Mutating a nanobody against a HicB-like antitoxin domain

How does a nanobody get a grip on a patch of beta sheet where oily, polar and charged groups lie side by side? The site on this target, a HicB-like antitoxin domain-containing protein from Microbulbifer, mixes isoleucines, histidines and very small residues on its strands, with tyrosine and glutamate in the adjoining loops. A binder has to cover the nonpolar surface while finding partners for any polar groups it takes away from water.

The target sequence is: MRYPVVVHNIEYAGFGAIAPDLPHCHCHAETLDETLQKMAETIFQRLEDFHAAGESPPPGGDIDALRKNPAYAGGIWAMIDVDHEQPAPNSNS

The starting nanobody, a VHH of 115 residues, is: QLQLVESGGGLVQAGGSMRLSCAASRNVPLDVAGWHRQAPGKQRELVAKISGDTTKYADSVKGRFTISRDNTKNTVYLQMNSLKVEDTAVYYCAAVLEGELRAYWGQGTQVTVSS

Predicted structure:
């Protein structure tokens, strides 16, 4: 599953990131690389929350449309691909 | 609007201790909180930062200053020990709210260390 993520360098606070299509899906870290890794983990946890509730998660939105929102101006955009609900953990039994 | 209010500043003798407090005007979650300072004629610099359980300090204050926050949480503290004249500055609280990509700043509190 693929989700757009916006990342900002926040003066004196390191980096912050949000996945706009998922509720409460944000993080902060000291470096861009750490921030993206934490976002992948956070997205995975949000998808787990939908699964535990018996609900389908929202799909990732259109990154080109999201970039037009002034709330995210000046951010760096990335697409994060997260493997969720993989059918078989180890099927070689 | 959120306001950050610093308190606890003032005059202290070198070698002394002082505790700064920063209170948010509303009870809101803070993702990152920290203290910065600006001495006369210098650029504003990070002093200490706390995010979750992770802390970071400027080298010039490491071992002397401790940042903490109250677990019921809209207050951040800076304990300053073994103060030096070089620590004289205006100290600013800064915070990033949960789910936001911008920082809020306090008005600053003067700390003056006399020899």
């Amino acid at each position: 599953m693929r989700y757009p993520v916006v990342v900002h360098n926040i003066e004196y606070a390191g980096f912050g990131a949000i996945a706009p299509d998922l509720p409460h899906c944000h993080c902060h870290a000291e470096t861009l690389d750490e921030t993206l890794q934490k976002m992948a983990e956070t997205i995975f946890q949000r998808l787990e929350d939908f699964h535990a509730a018996g609900e389908s998660p929202p799909p990732g939105g259109d990154i080109d449309a999201l970039r037009k929102n002034p709330a995210y101006a000046g951010g760096i955009w990335a697409m994060i691909d997260v493997d969720h609900e993989q059918p078989a953990p180890n099927s070689n039994s | 609007q959120l306001q950050l209010v610093e308190s606890g500043g003032g005059l202290v003798q070198a070698g002394g201790s002082m505790r700064l407090s920063c209170a948010a005007s509303r009870n809101v979650p803070l993702d990152v909180a920290g203290w910065h300072r600006q001495a006369p004629g210098k650029q504003r610099e990070l002093v200490a930062k706390i995010s979750g359980d992770t802390t970071k300090y400027a080298d010039s204050v490491k071992g002397r200053f401790t940042i903490s926050r109250d677990n019921t949480k809209n207050t951040v503290y800076l304990q300053m020990n073994s103060l030096k004249v070089e620590d004289t500055a205006v100290y600013y609280c800064a915070a990033v709210l949960e789910g936001e990509l911008r920082a809020y700043w306090g008005q600053g509190t003067q700390v003056t260390v006399s020899s």

Every structure and outcome here comes from a predictive model, and none has been measured. Residues are numbered sequentially along each chain, without an antibody numbering scheme. Mutations are always in the binder, and each design is compared with its parent, the best sequence up to that point.

In the starting model, the binder's CDR3 lies across the strands. Its V96 rests on target I10 and H28, its E98 on target H26, and its L101 on target H8, G16, A17 and I18. In CDR1, D31 and V32 also meet target H28. K49 and K56 of CDR2 form salt bridges with target E30, and framework residues H36 and W105 lie against target Y12.

Design 1 carries V96A+L101V, and predicted binding is reduced. In the parent, these side chains cover target I10 and H28 and the patch around target G16. With both shortened, the model finds no reliable placement for the binder. Lost nonpolar contact is a plausible cause, though the two mutations cannot be judged separately.

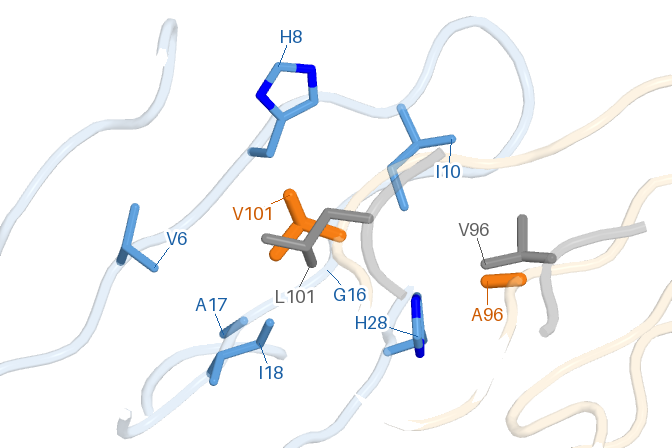
V96A+L101V near target H8, I10, I18 and H28, with old side chains in gray, new ones in orange and target residues in blue. Here and below, any dashes link polar atoms that lie close in one sampled model; the text goes by what most predictions agree on, which may be fewer bonds.

Design 2, G99N+L101T, is inferior by the score. Binder G99 only brushes target I18 and H26 in the parent, while L101 lies firmly on the sheet. The mutant's position is too uncertain to read contacts from. Threonine may be too short and polar to replace leucine, and asparagine may restrict a loop that glycine leaves flexible.

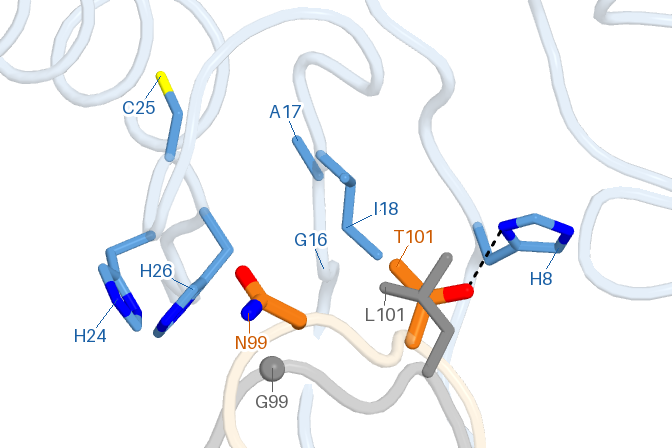
G99N+L101T with target H8, G16, A17, I18 and H26.

Design 3 introduces S51R in CDR2, and the modelled interaction gets stronger. The serine has no consistent contact with the target. Arginine reaches far enough to form a salt bridge with target E30, lie against A29 and hydrogen bond to the backbone of A13. Its long stem and broad, positively charged tip appear well suited to a spot where a carboxylate sits near accessible backbone. This design becomes the parent.

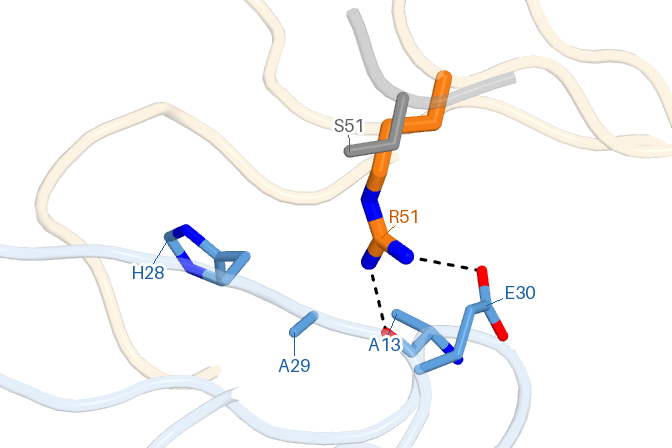
S51R with target A13, H28, A29 and E30.

In design 4, V96Y+G99L, the predicted effect is negative. The parent's V96 sits on target I10, and its G99 grazes target I18, H26 and H28. Once both are enlarged, the model cannot settle on a bound arrangement, which suggests that CDR3 has little room for this much bulk.

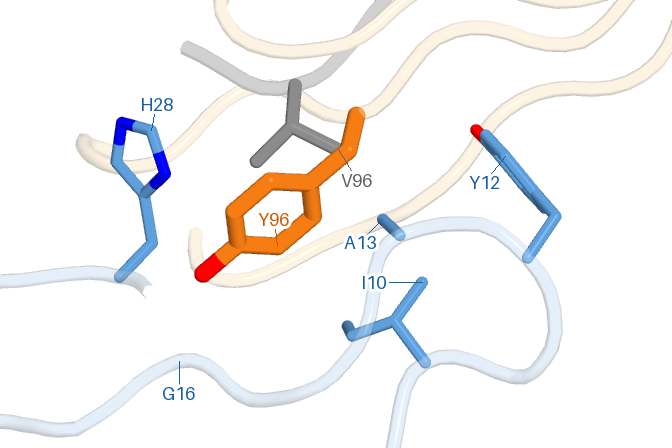
V96Y with target I10, Y12, A13, G16 and H28.

Design 5 makes A95S+V96R, which is predicted to be severely damaging. In the parent, the backbone of A95 hydrogen bonds to target Y12 and V96 covers target I10. The mutant yields no dependable complex. A long, charged arginine is probably a poor neighbor for isoleucine, although the serine may contribute to the loss.

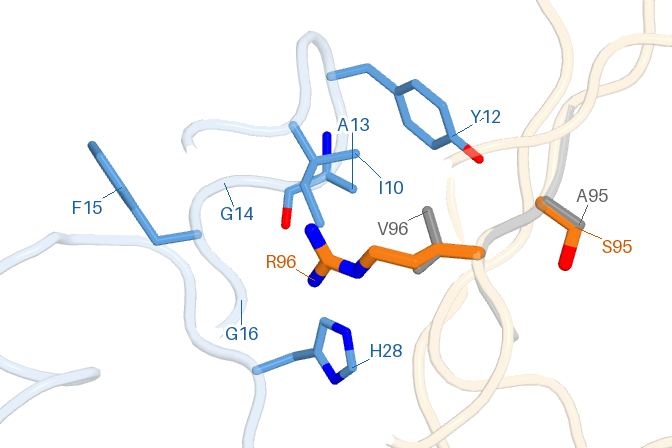
A95S+V96R laid onto the parent's pose, with target I10, Y12, A13 and H28.

With L101W alone, design 6 is inferior by the score. Leucine's fit against target H8, G16, A17 and I18 gives way to an uncertain binding position. Tryptophan is also hydrophobic, so oiliness alone seems insufficient here. Its large, rigid ring system may not follow the surface as leucine does.

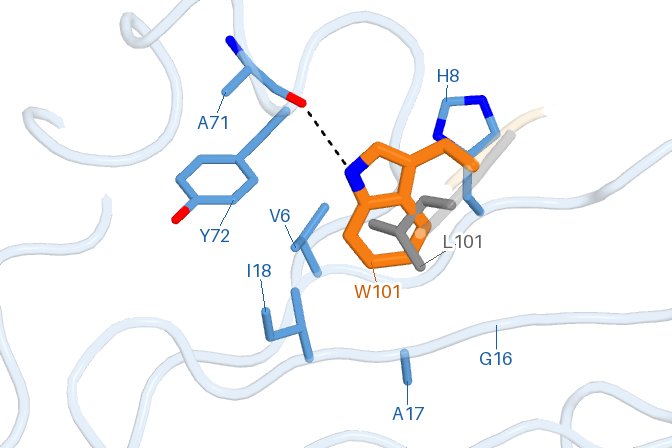
L101W with target V6, H8, G16, I18 and Y72.

Design 7 combines G99T+L101I, and the modelled interaction gets weaker. Neither glycine's light touch near target H26 nor leucine's contact around target G16 has a trustworthy counterpart, because the binder is no longer placed with confidence. Isoleucine matches leucine in size but branches closer to the backbone, so shape may matter. The threonine could equally be responsible.

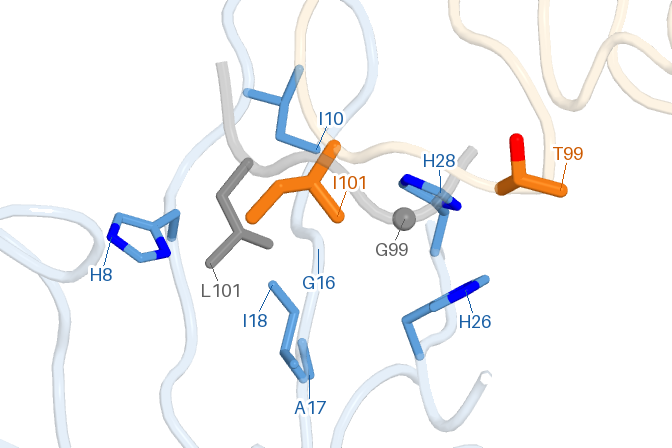
G99T+L101I with target H8, G16, I18, H26 and H28.

Design 8 puts D31Q+A33G into CDR1, and predicted binding is improved. Glutamine rests on target H28 as aspartate does in the parent, and binder position 33 skims target Y12 with or without its methyl group. These contacts do not explain the gain or show which mutation supplies it. Both join S51R in the new parent.

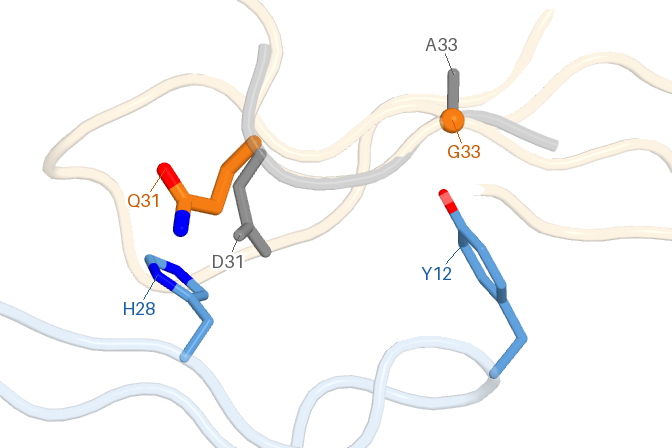
D31Q+A33G with target Y12 and H28.

For design 9, A94F, the predicted effect is negative. Binder A94 lies against target Y12 and hydrogen bonds to it through the backbone, whereas phenylalanine makes only glancing contact with target Y12 and A13. The tyrosine also loses its hydrogen bond to binder A95 and its contact with binder V32. The added ring seems to crowd it out of its seat.

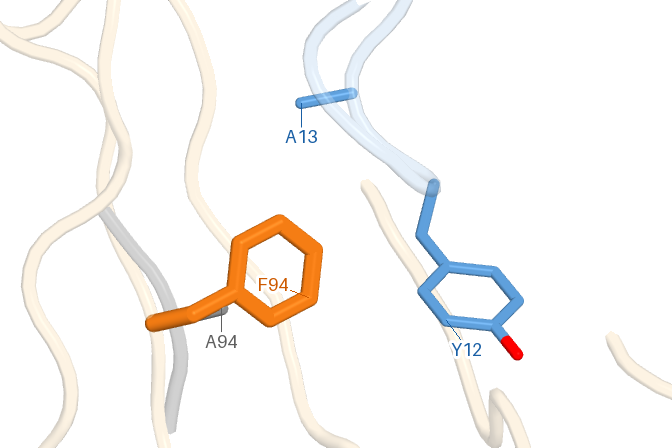
A94F with target Y12 and A13.

Design 10 has K49R+R51N and is inferior by the score. At binder position 49, arginine keeps lysine's salt bridge to target E30 and its hydrogen bond to the Y12 backbone, but leans on target A13 and E30 instead of Y12. At position 51, asparagine trades the contacts with target A13, A29 and E30 for a hydrogen bond to the backbone of target H28.

The surroundings shift too. Binder V32 moves from target Y12 and A13 to H28, and binder L46 leaves Y12. New contacts from binder Q31 to target H26 and from binder K56 to target E30 apparently do not make up for the lost salt bridge and the less enclosed tyrosine.

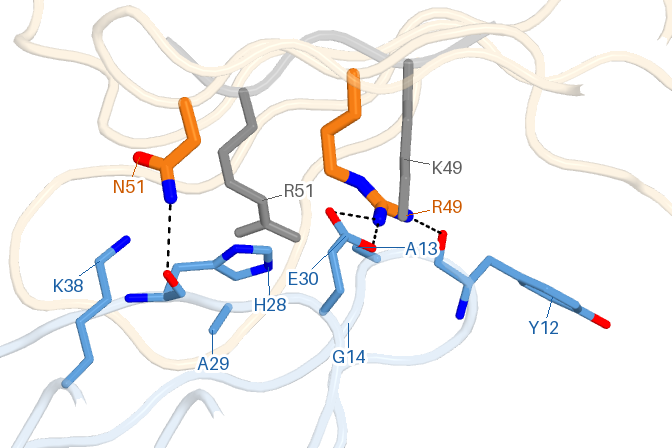
K49R+R51N with target Y12, A13, H28, A29 and E30.

In design 11, V32L+R51K, predicted binding is sharply reduced. Leucine still touches target A13 but lacks valine's packing and backbone hydrogen bond with target Y12, which also loses binder L46. Lysine gives up arginine's contacts, including the salt bridge to target E30. It bonds to the backbone of target H28 and ends up near target K38, another positive charge. Both substitutions look conservative and either could be costly, but a positive charge at position 51 evidently does not guarantee the salt bridge.

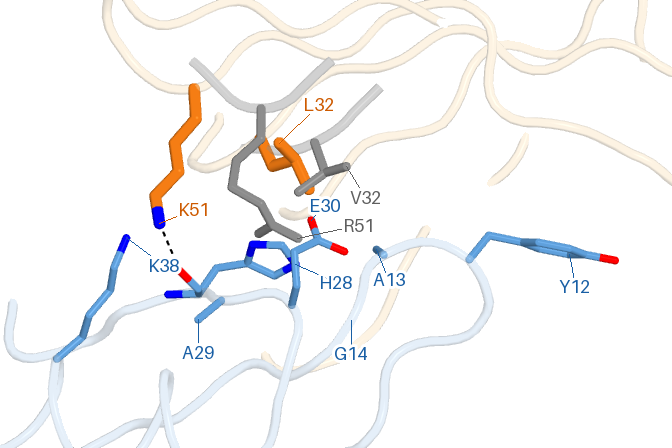
V32L+R51K with target Y12, A13, H28, E30 and K38.

Design 12, G99N+A103L, is predicted to be damaging. Both positions have only marginal contact in the parent, and both gain more: asparagine touches and hydrogen bonds to target H26, and leucine reaches target I10. Meanwhile, binder E98 comes away from target H26, and binder V32 no longer presses on target Y12. The new contacts may come at the expense of more useful ones.

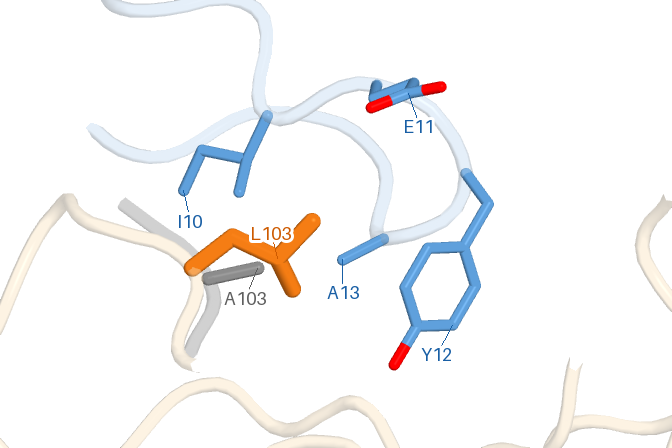
A103L with target I10, E11, Y12 and A13.

Design 13 introduces G34Y, and the modelled interaction gets weaker. Glycine scarcely meets target Y12, while the new ring lies against both Y12 and A13. However, target Y12 loses its packing with binder V32 and K49 and its hydrogen bond to the backbone of binder A94. As with A94F, an aromatic side chain seems to intrude on space that the target's tyrosine needs.

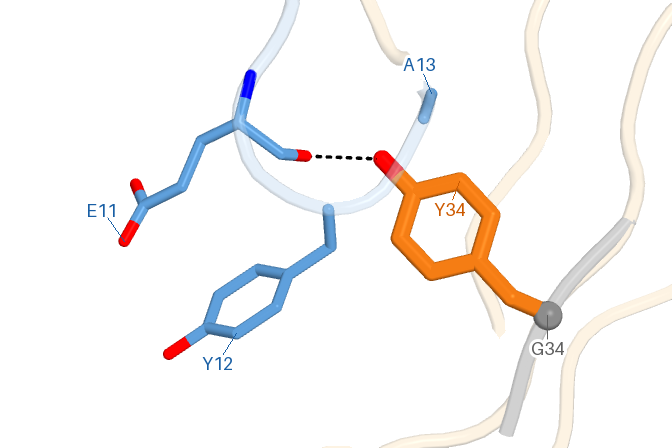
G34Y with target E11, Y12 and A13.

Design 14 carries Q31V+E98D and is superior by the score. Valine takes over glutamine's contact with target H28. Aspartate hydrogen bonds to target H26, where the longer glutamate simply rests against it, and a salt bridge appears between binder R44 and target E11. The shorter acid may present its carboxylate to the histidine at a better distance, though its share of the gain is not isolated. Both mutations pass into the parent.

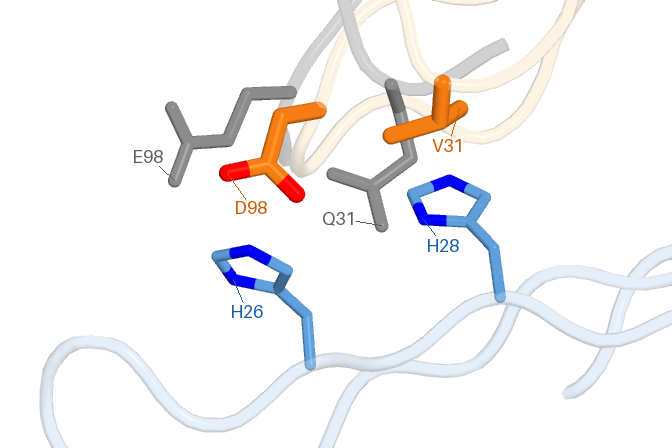
Q31V+E98D with target H26 and H28.

Design 15 makes P29I+L97V, and the predicted effect is positive. Binder position 29 has no lasting target contact before or after, and position 97 remains at the fringe of target H28. The backbone hydrogen bond to that histidine moves from binder E100 to G99. Direct contacts do not account for the result, although a small change in loop shape might. The pair is carried forward.

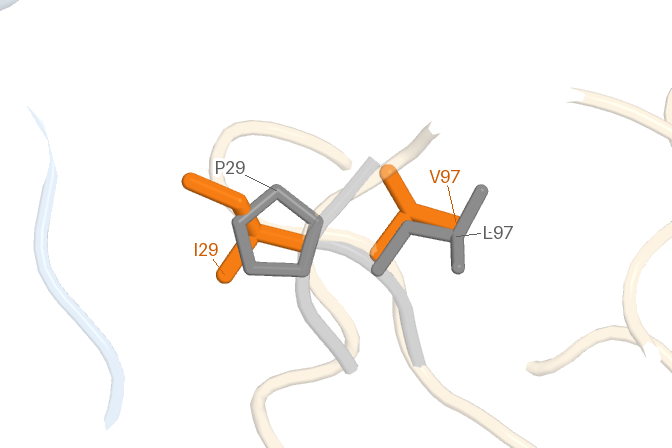
P29I+L97V, with no target residue close enough to be drawn.

With L101Y in design 16, the modelled interaction gets much weaker. Tyrosine keeps leucine's contacts with target H8, G16 and I18, loses A17, and extends to touch and hydrogen bond to target H26. Binder D98 loses its hold on that histidine, and the backbone bond from binder G99 to target H28 disappears. Together with L101W, this suggests that a large aromatic ring here disturbs the way CDR3 lies on the sheet. The parent is retained.

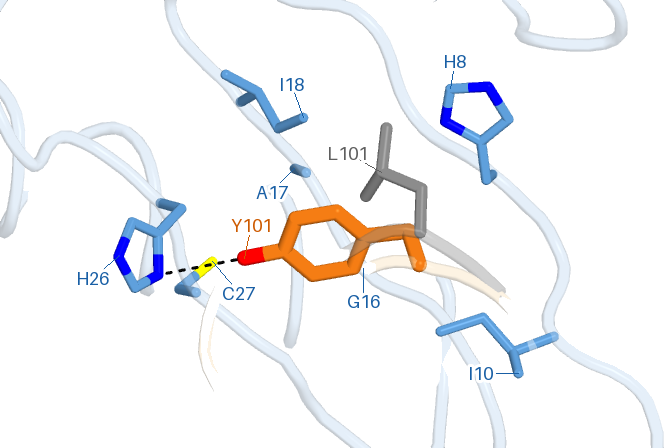
L101Y with target H8, G16, A17, I18 and H26.

The best sequence overall is design 15, which is far superior to the starting nanobody by the score and has a confidently predicted interface. It differs from the start by P29I+D31V+A33G+S51R+L97V+E98D.

Its sequence is: QLQLVESGGGLVQAGGSMRLSCAASRNVILVVGGWHRQAPGKQRELVAKIRGDTTKYADSVKGRFTISRDNTKNTVYLQMNSLKVEDTAVYYCAAVVDGELRAYWGQGTQVTVSS

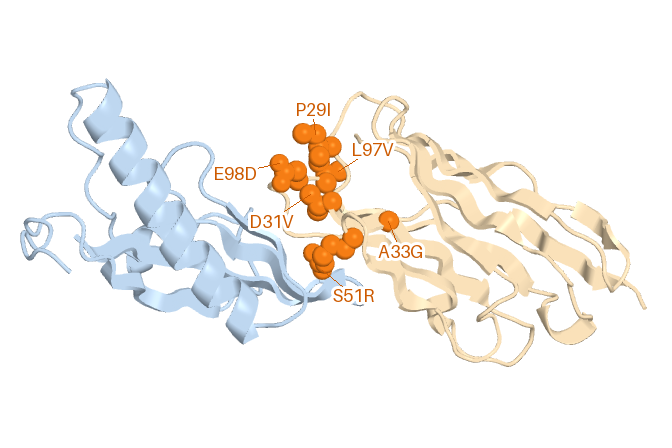
The whole final complex, with the target in pale blue, the binder in pale orange and side chains that differ from the start as orange spheres.

The predictions favor a binder that encloses target Y12 without crowding it. Binder V32, H36, L46, K49, A94 and W105 surround this tyrosine, and the backbones of A94 and A95 hydrogen bond to it. Positions 34 and 94 do better small than aromatic. At target E30, the favored pair is lysine at binder position 49 and arginine at 51, which also bonds to the backbone of target A13 and A29. That arginine is the only gain traced to a single mutation.

On the strands, the models prefer aliphatic side chains of moderate size, with binder V96 on target I10 and binder L101 on target H8, G16, A17 and I18. Every design that replaces either one fares worse, though only the aromatic replacements of L101 are tested alone. At the other histidines, the favored arrangement has binder D98 bonding to target H26, while binder V31 and the backbone of G99 meet target H28. Glycine is the safest choice at 99, with the caveat that its replacements all come with a second mutation.

The changes to avoid, as far as the predictions go, are large rings at binder positions 34, 94 and 101, and probably bulk or charge at 96. More generally, they argue against side chains that win a contact of their own while pulling their neighbors away from target Y12 or H26.